User: The target is a PAS domain-containing protein from Brevundimonas: MFHADTHLLIDHWTRLSRRPGVVADVPDRNSFHPDALGLRLPRLFMAEVAADGCSLRTTGSWIESFHGTSLSRRPLTTLWRDSSQAMVTAAVTQSVREARPVVIKAAIGLSGDLIEVTLAPLRSASGLIDRIVGLYAPLSTLAFGDGDSRLLSGRICIGVGHSGRAPLSLAAVDGRRIA

The starting design is a 64-residue minibinder: SFKQLNKEEFIEFVKKNMSKNDLRKLADKIEKRLESSSDDFRVTINEDDDLQYLLEDIIDLFLG

This is the structural model for those sequences.
């Protein structure tokens, strides 16, 4: 079972993916309005998928405070410990290739505080599936003074719903790593 | 490292690692829940994590 905010993002994305005119089950970035997430907006981010990786374009204020720095143009993988970076790269690739959201169950530092990170694919104006919208959903109130590490440890990643038609976004797909 | 599993591989992993009597009942419930899941089921697990934490995550995901 997912956090309620994870469900809200997935449900919103799914409604957009089923609208008339949507190509290959992936909504246009322009149809995704972050304000629909309400009070969750500070935990939302947008990333761009390119041949050289996935980089943050916009990041909610809660996420920047959580990681302790501005995150504009940062590679998404740098928010994760070294041993989890391949999993995050594979999660982005899975989301784009399978045209569906993925949910990463993660821990914060070594304390074991749990967080869900959801990734969902979006199509840019170019027609490529080269955007990711994401959400941080902490599963409990974060422990005060807990751990010096603000890095995430990935534990399990799961694709949500059915795999859509394979995307024709060759630049983003060609940039994926073989893990 | 991590490992990506399809439905049948994931069920095998769960049954292998949840084989004690009480855990076996939970593994059977997870398998039953997955009988209706689509053929495009796909999950990635982090093999470097403590197995107990991983099994707790799996139980939470599928059984609540």
């Amino acid at each position: 079972m997912f956090h309620a905010d994870t469900h809200l993002l997935i449900d919103h994305w799914t409604r957009l993916s089923r609208r008339p005119g949507v190509v290959a089950d992936v909504p246009d970035r322009n149809s995704f309005h972050p304000d629909a997430l309400g009070l969750r907006l500070p935990r939302l981010f947008m990333a761009e998928v390119a041949a050289d990786g996935c980089s943050l374009r916009t990041t909610g204020s809660w996420i920047e405070s959580f990681h302790g720095t501005s995150l504009s143009r940062r590679p998404l993988t740098t928010l994760w410990r070294d041993s989890s970076q391949a999993m995050v790269t594979a999660a982005v690739t899975q989301s784009v290739r399978e045209a569906r959201p993925v949910v990463i169950k993660a821990a914060i530092g070594l304390s074991g505080d749990l967080i869900e990170v959801t990734l969902a694919p979006l199509r840019s104006a170019s027609g490529l599936i080269d955007r990711i919208v994401g959400l941080y959903a902490p599963l409990s109130t974060l422990a005060f003074g807990d751990g010096d590490s603000r890095l995430l440890s990935g534990r399990i990643c799961i694709g949500v719903g059915h795999s859509g038609r394979a995307p024709l976004s060759l630049a983003a797909v060609d940039g994926r790593r073989i893990a | 490292s991590f490992k990506q599993l399809n439905k049948e591989e994931f069920i095998e992993f769960v049954k292998k690692n949840m084989s004690k009597n009480d855990l076996r009942k939970l593994a059977d419930k997870i398998e039953k829940r997955l009988e209706s899941s689509s053929d495009d089921f796909r999950v990635t697990i982090n093999e470097d994590d403590d197995l107990q934490y991983l099994l707790e995550d799996i139980i939470d995901l599928f059984l609540g």

How does it sit?

Reply: All structures and binding changes here are computational predictions, unconfirmed by measurement. The binder's second strand pairs with the target strand around Arg155 to Gly159, placing binder Val43 and Ile45 against the hydrophobic patch of target Ile156 and Ile158. The binder's third helix covers this patch too and forms salt bridges with target Lys105 and Arg155. Binder Phe2 rests on a target helix at Ala86, Met87 and Ala90.

User: What does I45Y do? Binder Ile45 lies against target Ile156.

Reply: It is predicted to be very harmful. No reliable pose emerges, perhaps because tyrosine is too bulky beside the paired strands.

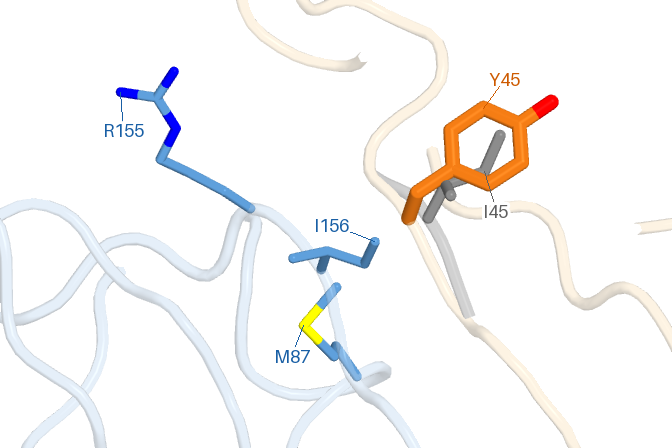
I45Y near target Met87, Arg155 and Ile156, with the old side chain gray, the new one orange and target residues blue. Dashes in these pictures mark polar contacts in a single prediction; a bond that most other predictions lack is treated as absent in the text.

User: And V43T+D57E? Binder Val43 touches target Ile156 and Ile158, while binder Asp57 forms a salt bridge with target Arg155.

Reply: This pair is predicted to be strongly harmful, leaving the binder's placement uncertain. Threonine's hydroxyl may suit the hydrophobic patch poorly, though the longer acid could also contribute.

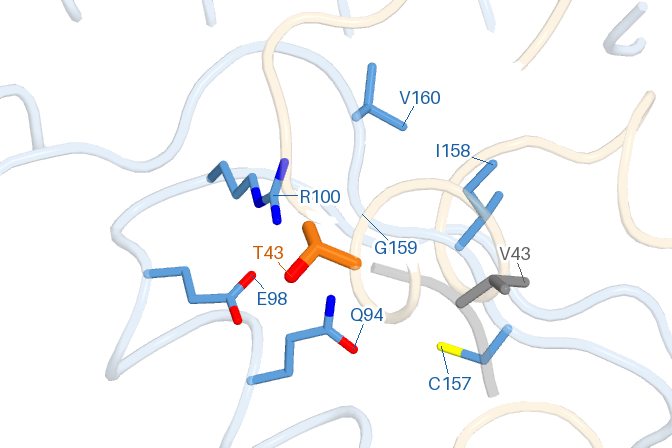
V43T overlaid on the earlier pose, near target Cys157, Ile158 and Gly159.

User: What about T44I? Binder Thr44 shares a backbone hydrogen bond with target Cys157.

Reply: T44I is predicted to be very helpful, and the variant becomes the running best. Ile44 keeps that bond and nestles against target Ala90, Ala91, Gln94 and Cys157. A larger, nonpolar side chain probably fills the space between the target's helix and strand, while its branching still suits a strand.

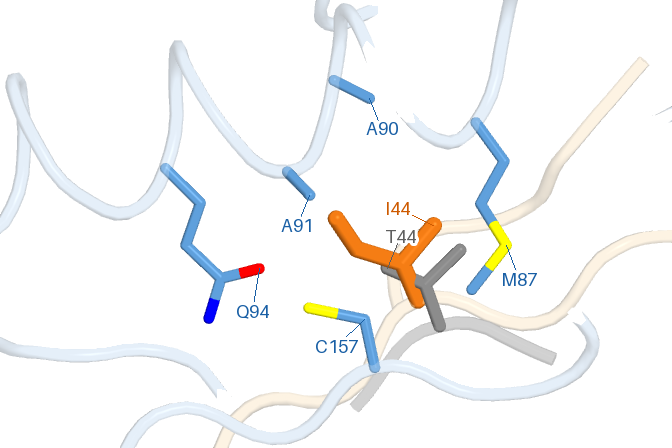
T44I among target Ala90, Ala91, Gln94 and Cys157.

User: How does L61I fare? Binder Leu61 touches target Phe2, Ile156 and Ile158, with a backbone bond to target Met1.

Reply: It is predicted to be harmless, but is not kept. Ile61 trades target Ile158 for Lys105 and retains its other partners, suggesting that either aliphatic shape fits.

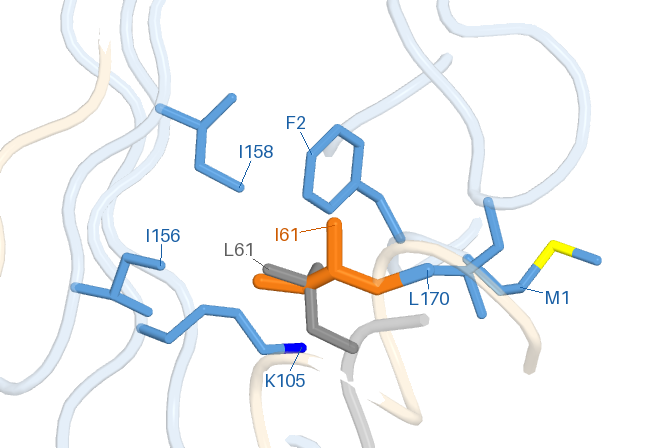
L61I beside target Met1, Phe2, Lys105, Ile156 and Ile158.

User: And V43P+D49R? Binder Val43 covers the hydrophobic patch, and binder Asp49 pairs with target Arg155's charge.

Reply: The combination is predicted to be severely harmful, with no dependable pose. Proline could distort the strand, and arginine could repel target Arg155; their effects cannot be separated.

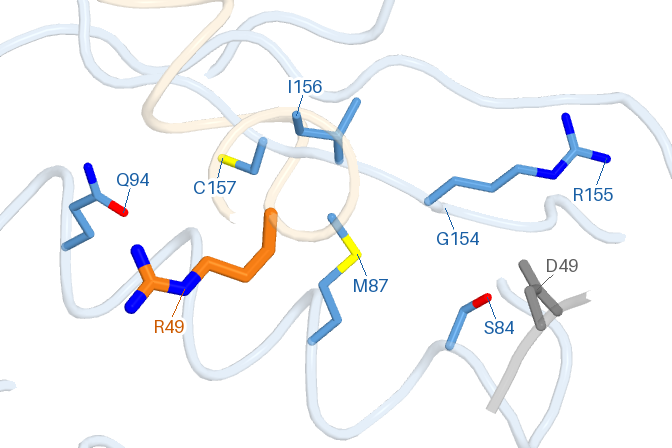
D49R overlaid on the earlier pose, near target Gly154 and Arg155.

User: What happens with F41P? Binder Phe41 only grazes target Ile158.

Reply: Here it is predicted to be very harmful. Pro41 brushes target Arg100, and binder Asp40 loses target His162 and Ser163. In this sequence, proline seems to rearrange the loop unfavorably.

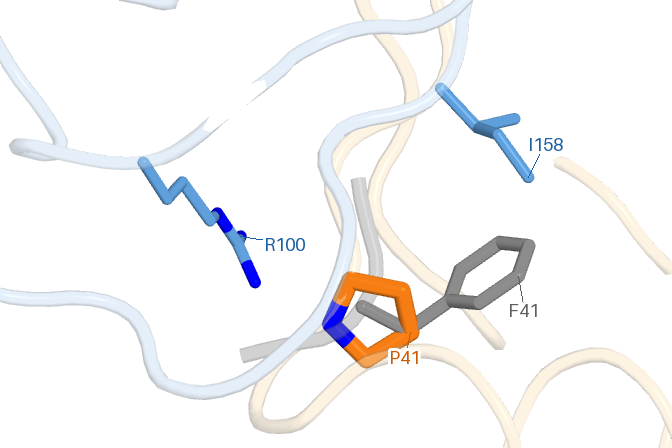
F41P with target Arg100 and Ile158.

User: What of N46K+L54F? Binder Asn46 hydrogen-bonds to target Ser83, Ser84, Gly154 and Arg155, and binder Leu54 leans on that arginine.

Reply: Together they are predicted to be highly harmful, and the pose is unresolved. Lysine may forfeit asparagine's short-range hydrogen bonds while adding positive charge near target Arg155, or phenylalanine may crowd the site.

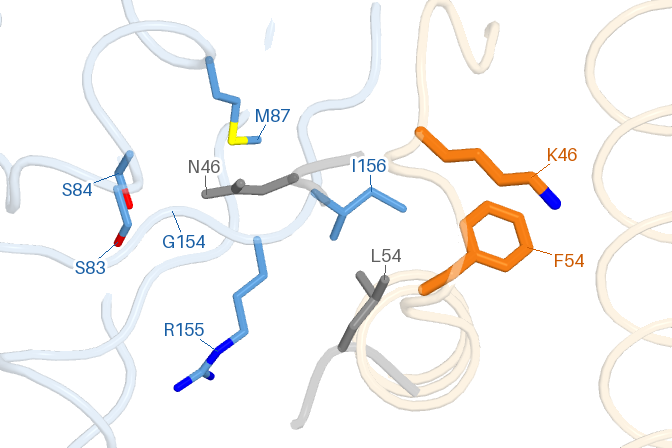
N46K+L54F overlaid on the earlier pose, near target Ser83, Ser84, Gly154 and Arg155.

User: And Q4I+N46W? Binder Gln4 skims target Gln94, and binder Asn46 has those same bonds.

Reply: This variant is predicted to be harmful. Ile4 makes no lasting contact. Trp46 touches target Ser83, Met87 and Arg155, but its only remaining hydrogen bond is the backbone one to Arg155. Losing the others plausibly costs more than the ring adds.

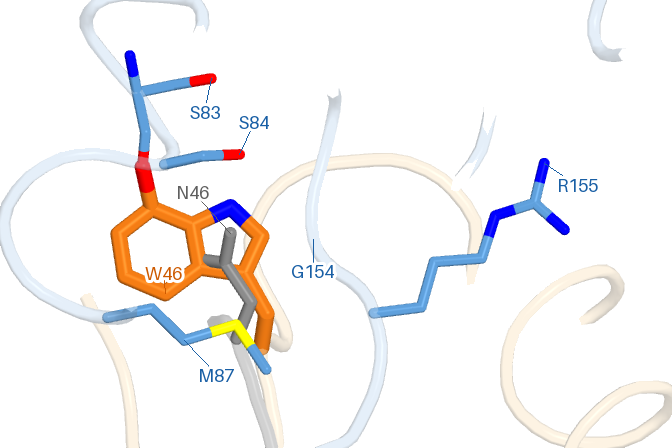
N46W beside target Ser83, Met87 and Arg155.

User: How about F62V+G64V? Binder Phe62 rests on target Ile158, and binder Gly64 just reaches target Met1.

Reply: These replacements are predicted to be harmful. Val62 scarcely reaches Ile158, Val64 stays peripheral, and binder Phe2 loses target Ala86 and Ala90. Reduced cover over Ile158 is a possible cause.

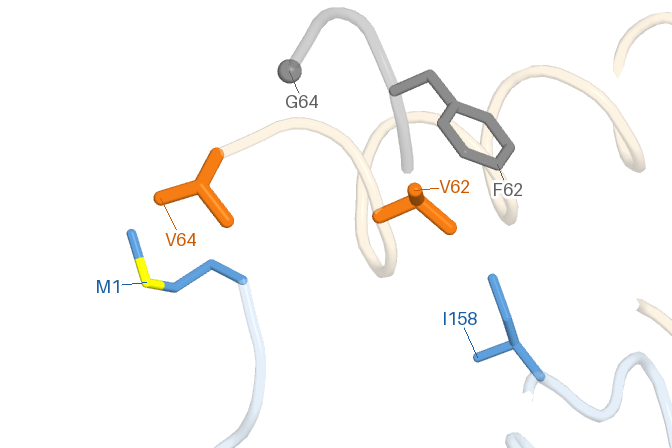
F62V+G64V near target Met1 and Ile158, with the old binder overlaid on the new pose.

User: What does F2I+V43H do? Binder Phe2 sits on the target helix, and binder Val43 on the hydrophobic patch.

Reply: It is predicted to be very harmful, yielding no trustworthy placement. Polar histidine may fit the patch badly, although losing the phenyl ring could matter too.

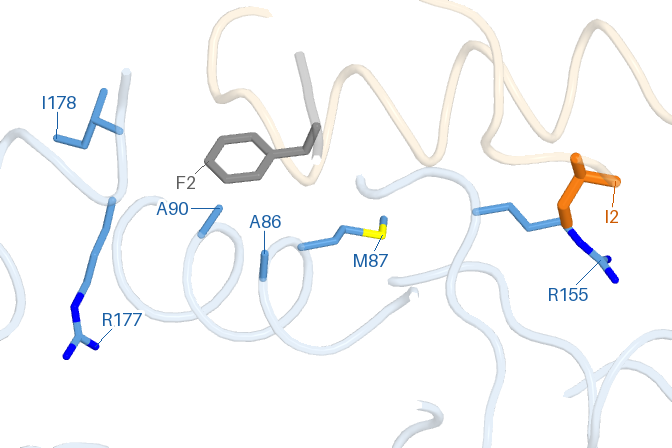
F2I overlaid on the earlier pose, near target Ala86, Met87 and Ala90.

User: And D39E+D49V? Binder Asp39 has no stable partner, while binder Asp49 makes its salt bridge with target Arg155.

Reply: The pair is predicted to be helpful, and both join T44I in the running best. Glu39 stays free, and Val49 lies against Arg155 without the bridge. Binder Tyr53 gains a backbone hydrogen bond to that arginine, and binder Asp57 reaches target Ile156. Valine may suit the arginine's aliphatic stem, but neither replacement is tested alone.

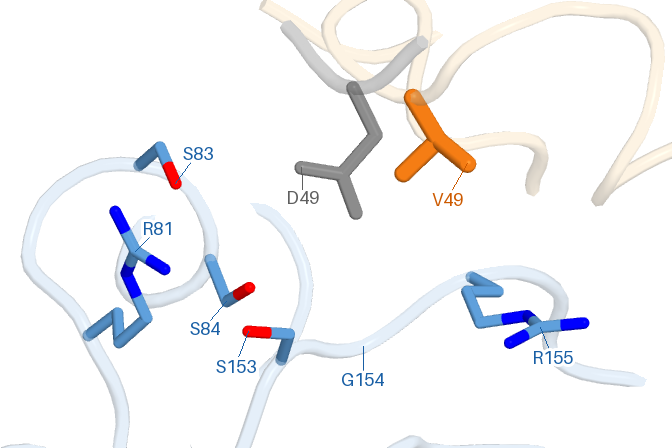
D49V near target Ser153, Gly154 and Arg155.

User: What about Q4I+F41P? Binder Gln4 lightly touches target Ala90 and Gln94, and binder Phe41 still grazes target Ile158.

Reply: This is predicted to be harmless, and the running best stands. Ile4 has no steady partner. Pro41 takes over binder Arg42's backbone bond to target Gly159, and binder Asp40 bonds to target Gly161. Proline's effect apparently depends on the surrounding sequence.

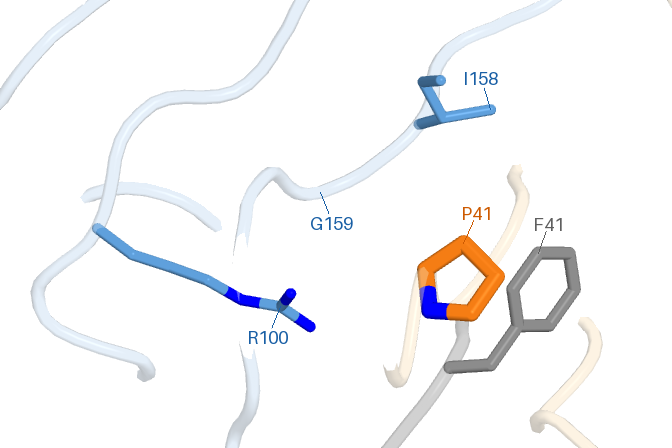
F41P beside target Arg100, Ile158 and Gly159.

User: And R42F+L54M? Binder Arg42 meets target Gln94 and Gly159 and forms a salt bridge with Glu98; binder Leu54 touches target Arg155.

Reply: The variant is predicted to be harmless and is not carried forward. Phe42 spreads over target Gln94, Glu98, Arg100, Val102 and Gly159, while Met54 hardly reaches Arg155. Broader packing may offset the lost bridge.

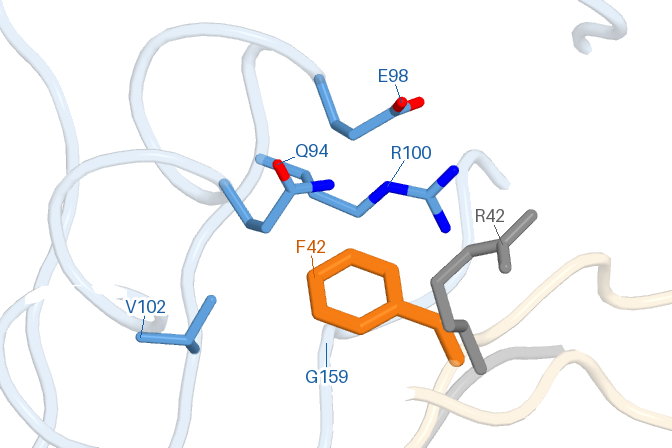
R42F among target Gln94, Glu98, Arg100, Val102 and Gly159.

User: How does I44V+F62Y fare? Binder Ile44 now touches target Met87, Ala90, Ala91 and Cys157, and binder Phe62 covers target Ile158.

Reply: It is predicted to be strongly harmful. Val44 keeps the backbone bond, but its side chain reaches only Met87. Tyr62 still covers Ile158. Underfilling the space beside the target helix is a likely reason, though tyrosine's hydroxyl may share the blame.

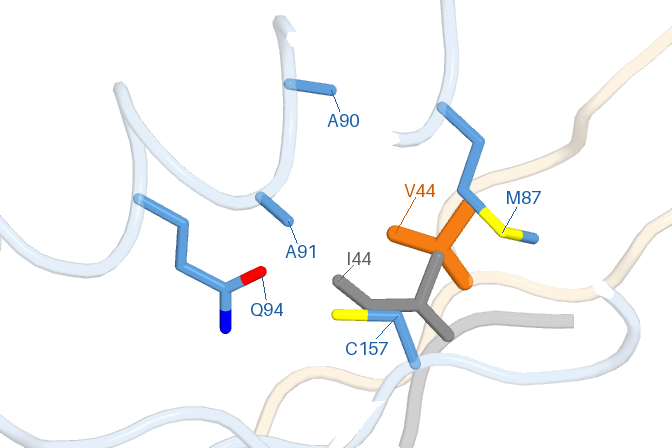
I44V among target Met87, Ala90, Ala91 and Cys157.

User: What of N46D+L54S? Binder Asn46 bonds to the backbone of target Gly154 and Arg155, and binder Leu54 flanks that arginine.

Reply: These are predicted to be very harmful together, with no convincing pose. Aspartate's side chain cannot donate a hydrogen bond as asparagine's does, and serine removes hydrophobic bulk from the binder's helix. Either could be responsible.

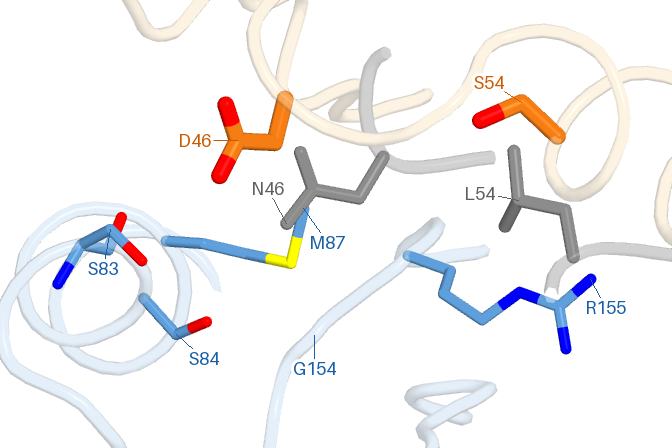
N46D+L54S near target Ser84, Gly154 and Arg155.

User: And D40T+D48L? Binder Asp40 has a salt bridge with target Arg100 and touches His162 and Ser163; binder Asp48 brushes target Ser83.

Reply: This combination is predicted to be severely harmful, and its placement is uncertain. Removing the bridge may loosen the loop, while leucine may be left exposed.

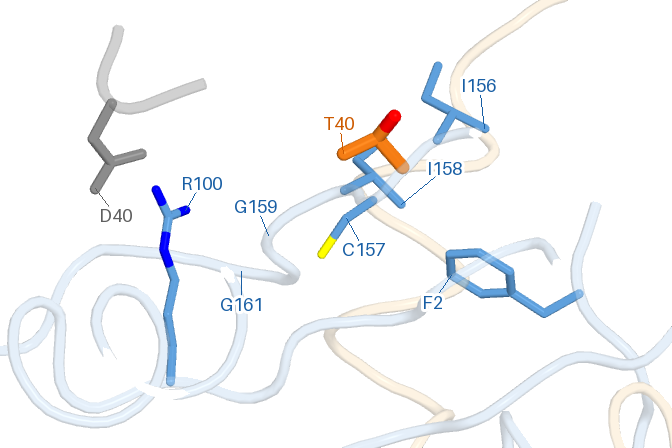
D40T overlaid on the earlier pose, near target Arg100, Gly159 and Gly161.

User: What does Q4R do, given binder Gln4's faint contact with target Ala90 and Gln94?

Reply: Q4R is predicted to be harmless and is not kept. Arginine finds no lasting partner, consistent with a position at the rim.

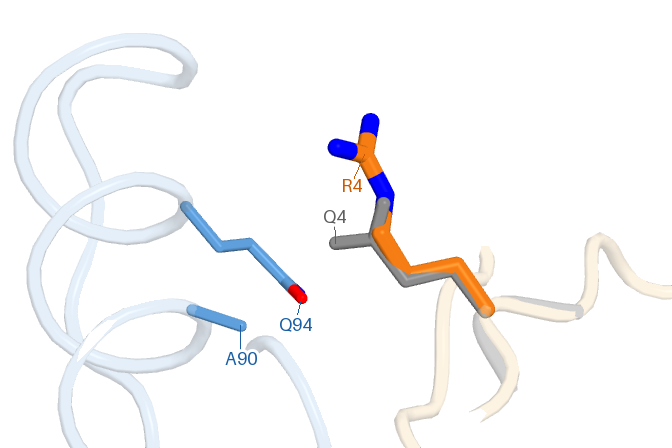
Q4R near target Ala90 and Gln94.

User: And N6D+F41P? Binder Asn6 has no regular target contact, and binder Phe41 skims target Ile158.

Reply: The pair is predicted to be helpful, giving a new running best. Pro41 makes backbone hydrogen bonds to target Gln94 and Gly159. Binder Asp40 bonds to target Gly161, and binder Asp57 gains a salt bridge with target Lys105. Much of this also appears with Q4I+F41P, and Asp6 has no steady partner, so the contacts do not fully explain the gain.

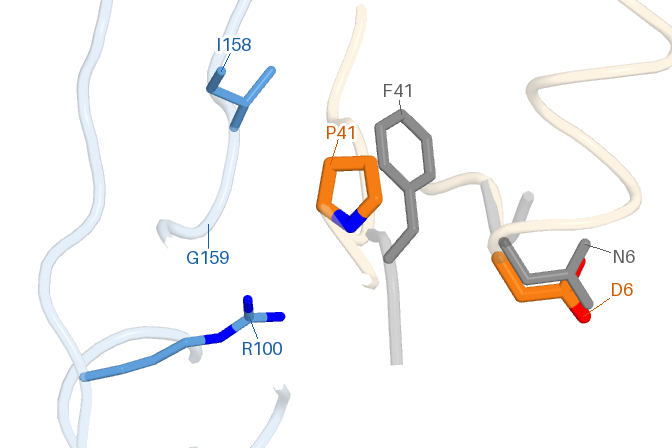
N6D+F41P with target Arg100, Ile158 and Gly159.

User: Which design is best overall?

Reply: It carries N6D+D39E+F41P+T44I+D49V, a set predicted to be very helpful relative to the start, with a confidently modelled interface: SFKQLDKEEFIEFVKKNMSKNDLRKLADKIEKRLESSSEDPRVIINEDVDLQYLLEDIIDLFLG

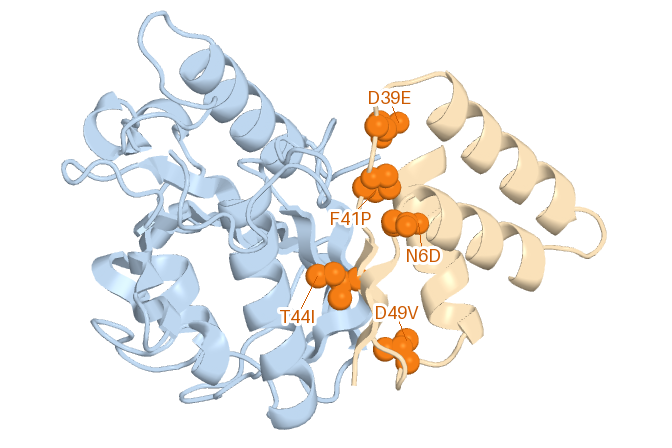
The final complex, with the target pale blue, the binder pale orange and side chains that differ from the start as orange spheres.

User: What does this target want from a binder?

Reply: The predictions favor a strand paired with target Arg155 to Gly159, with well-fitted nonpolar side chains on both faces. The clearest case is binder Ile44, which reaches the target helix better than threonine or valine. On the other face, binder Val43, Ile45, Phe62 and leucine or isoleucine at 61 cover target Ile156 and Ile158.

Around that core, they favor keeping binder Phe2 on the target helix, Asn46 as a hydrogen-bond donor, and Asp40 and Asp57 near the target's basic residues. Binder position 49 can be valine and needs no salt bridge, while positions 4 and 42 appear tolerant. Proline at 41 suits only some sequences, here those already carrying D39E+D49V.

They disfavor tyrosine at binder position 45. With less certainty, because the replacements come in pairs, they also disfavor polar residues or proline at 43, smaller side chains at 44 or 62, and charged or bulky residues at 46.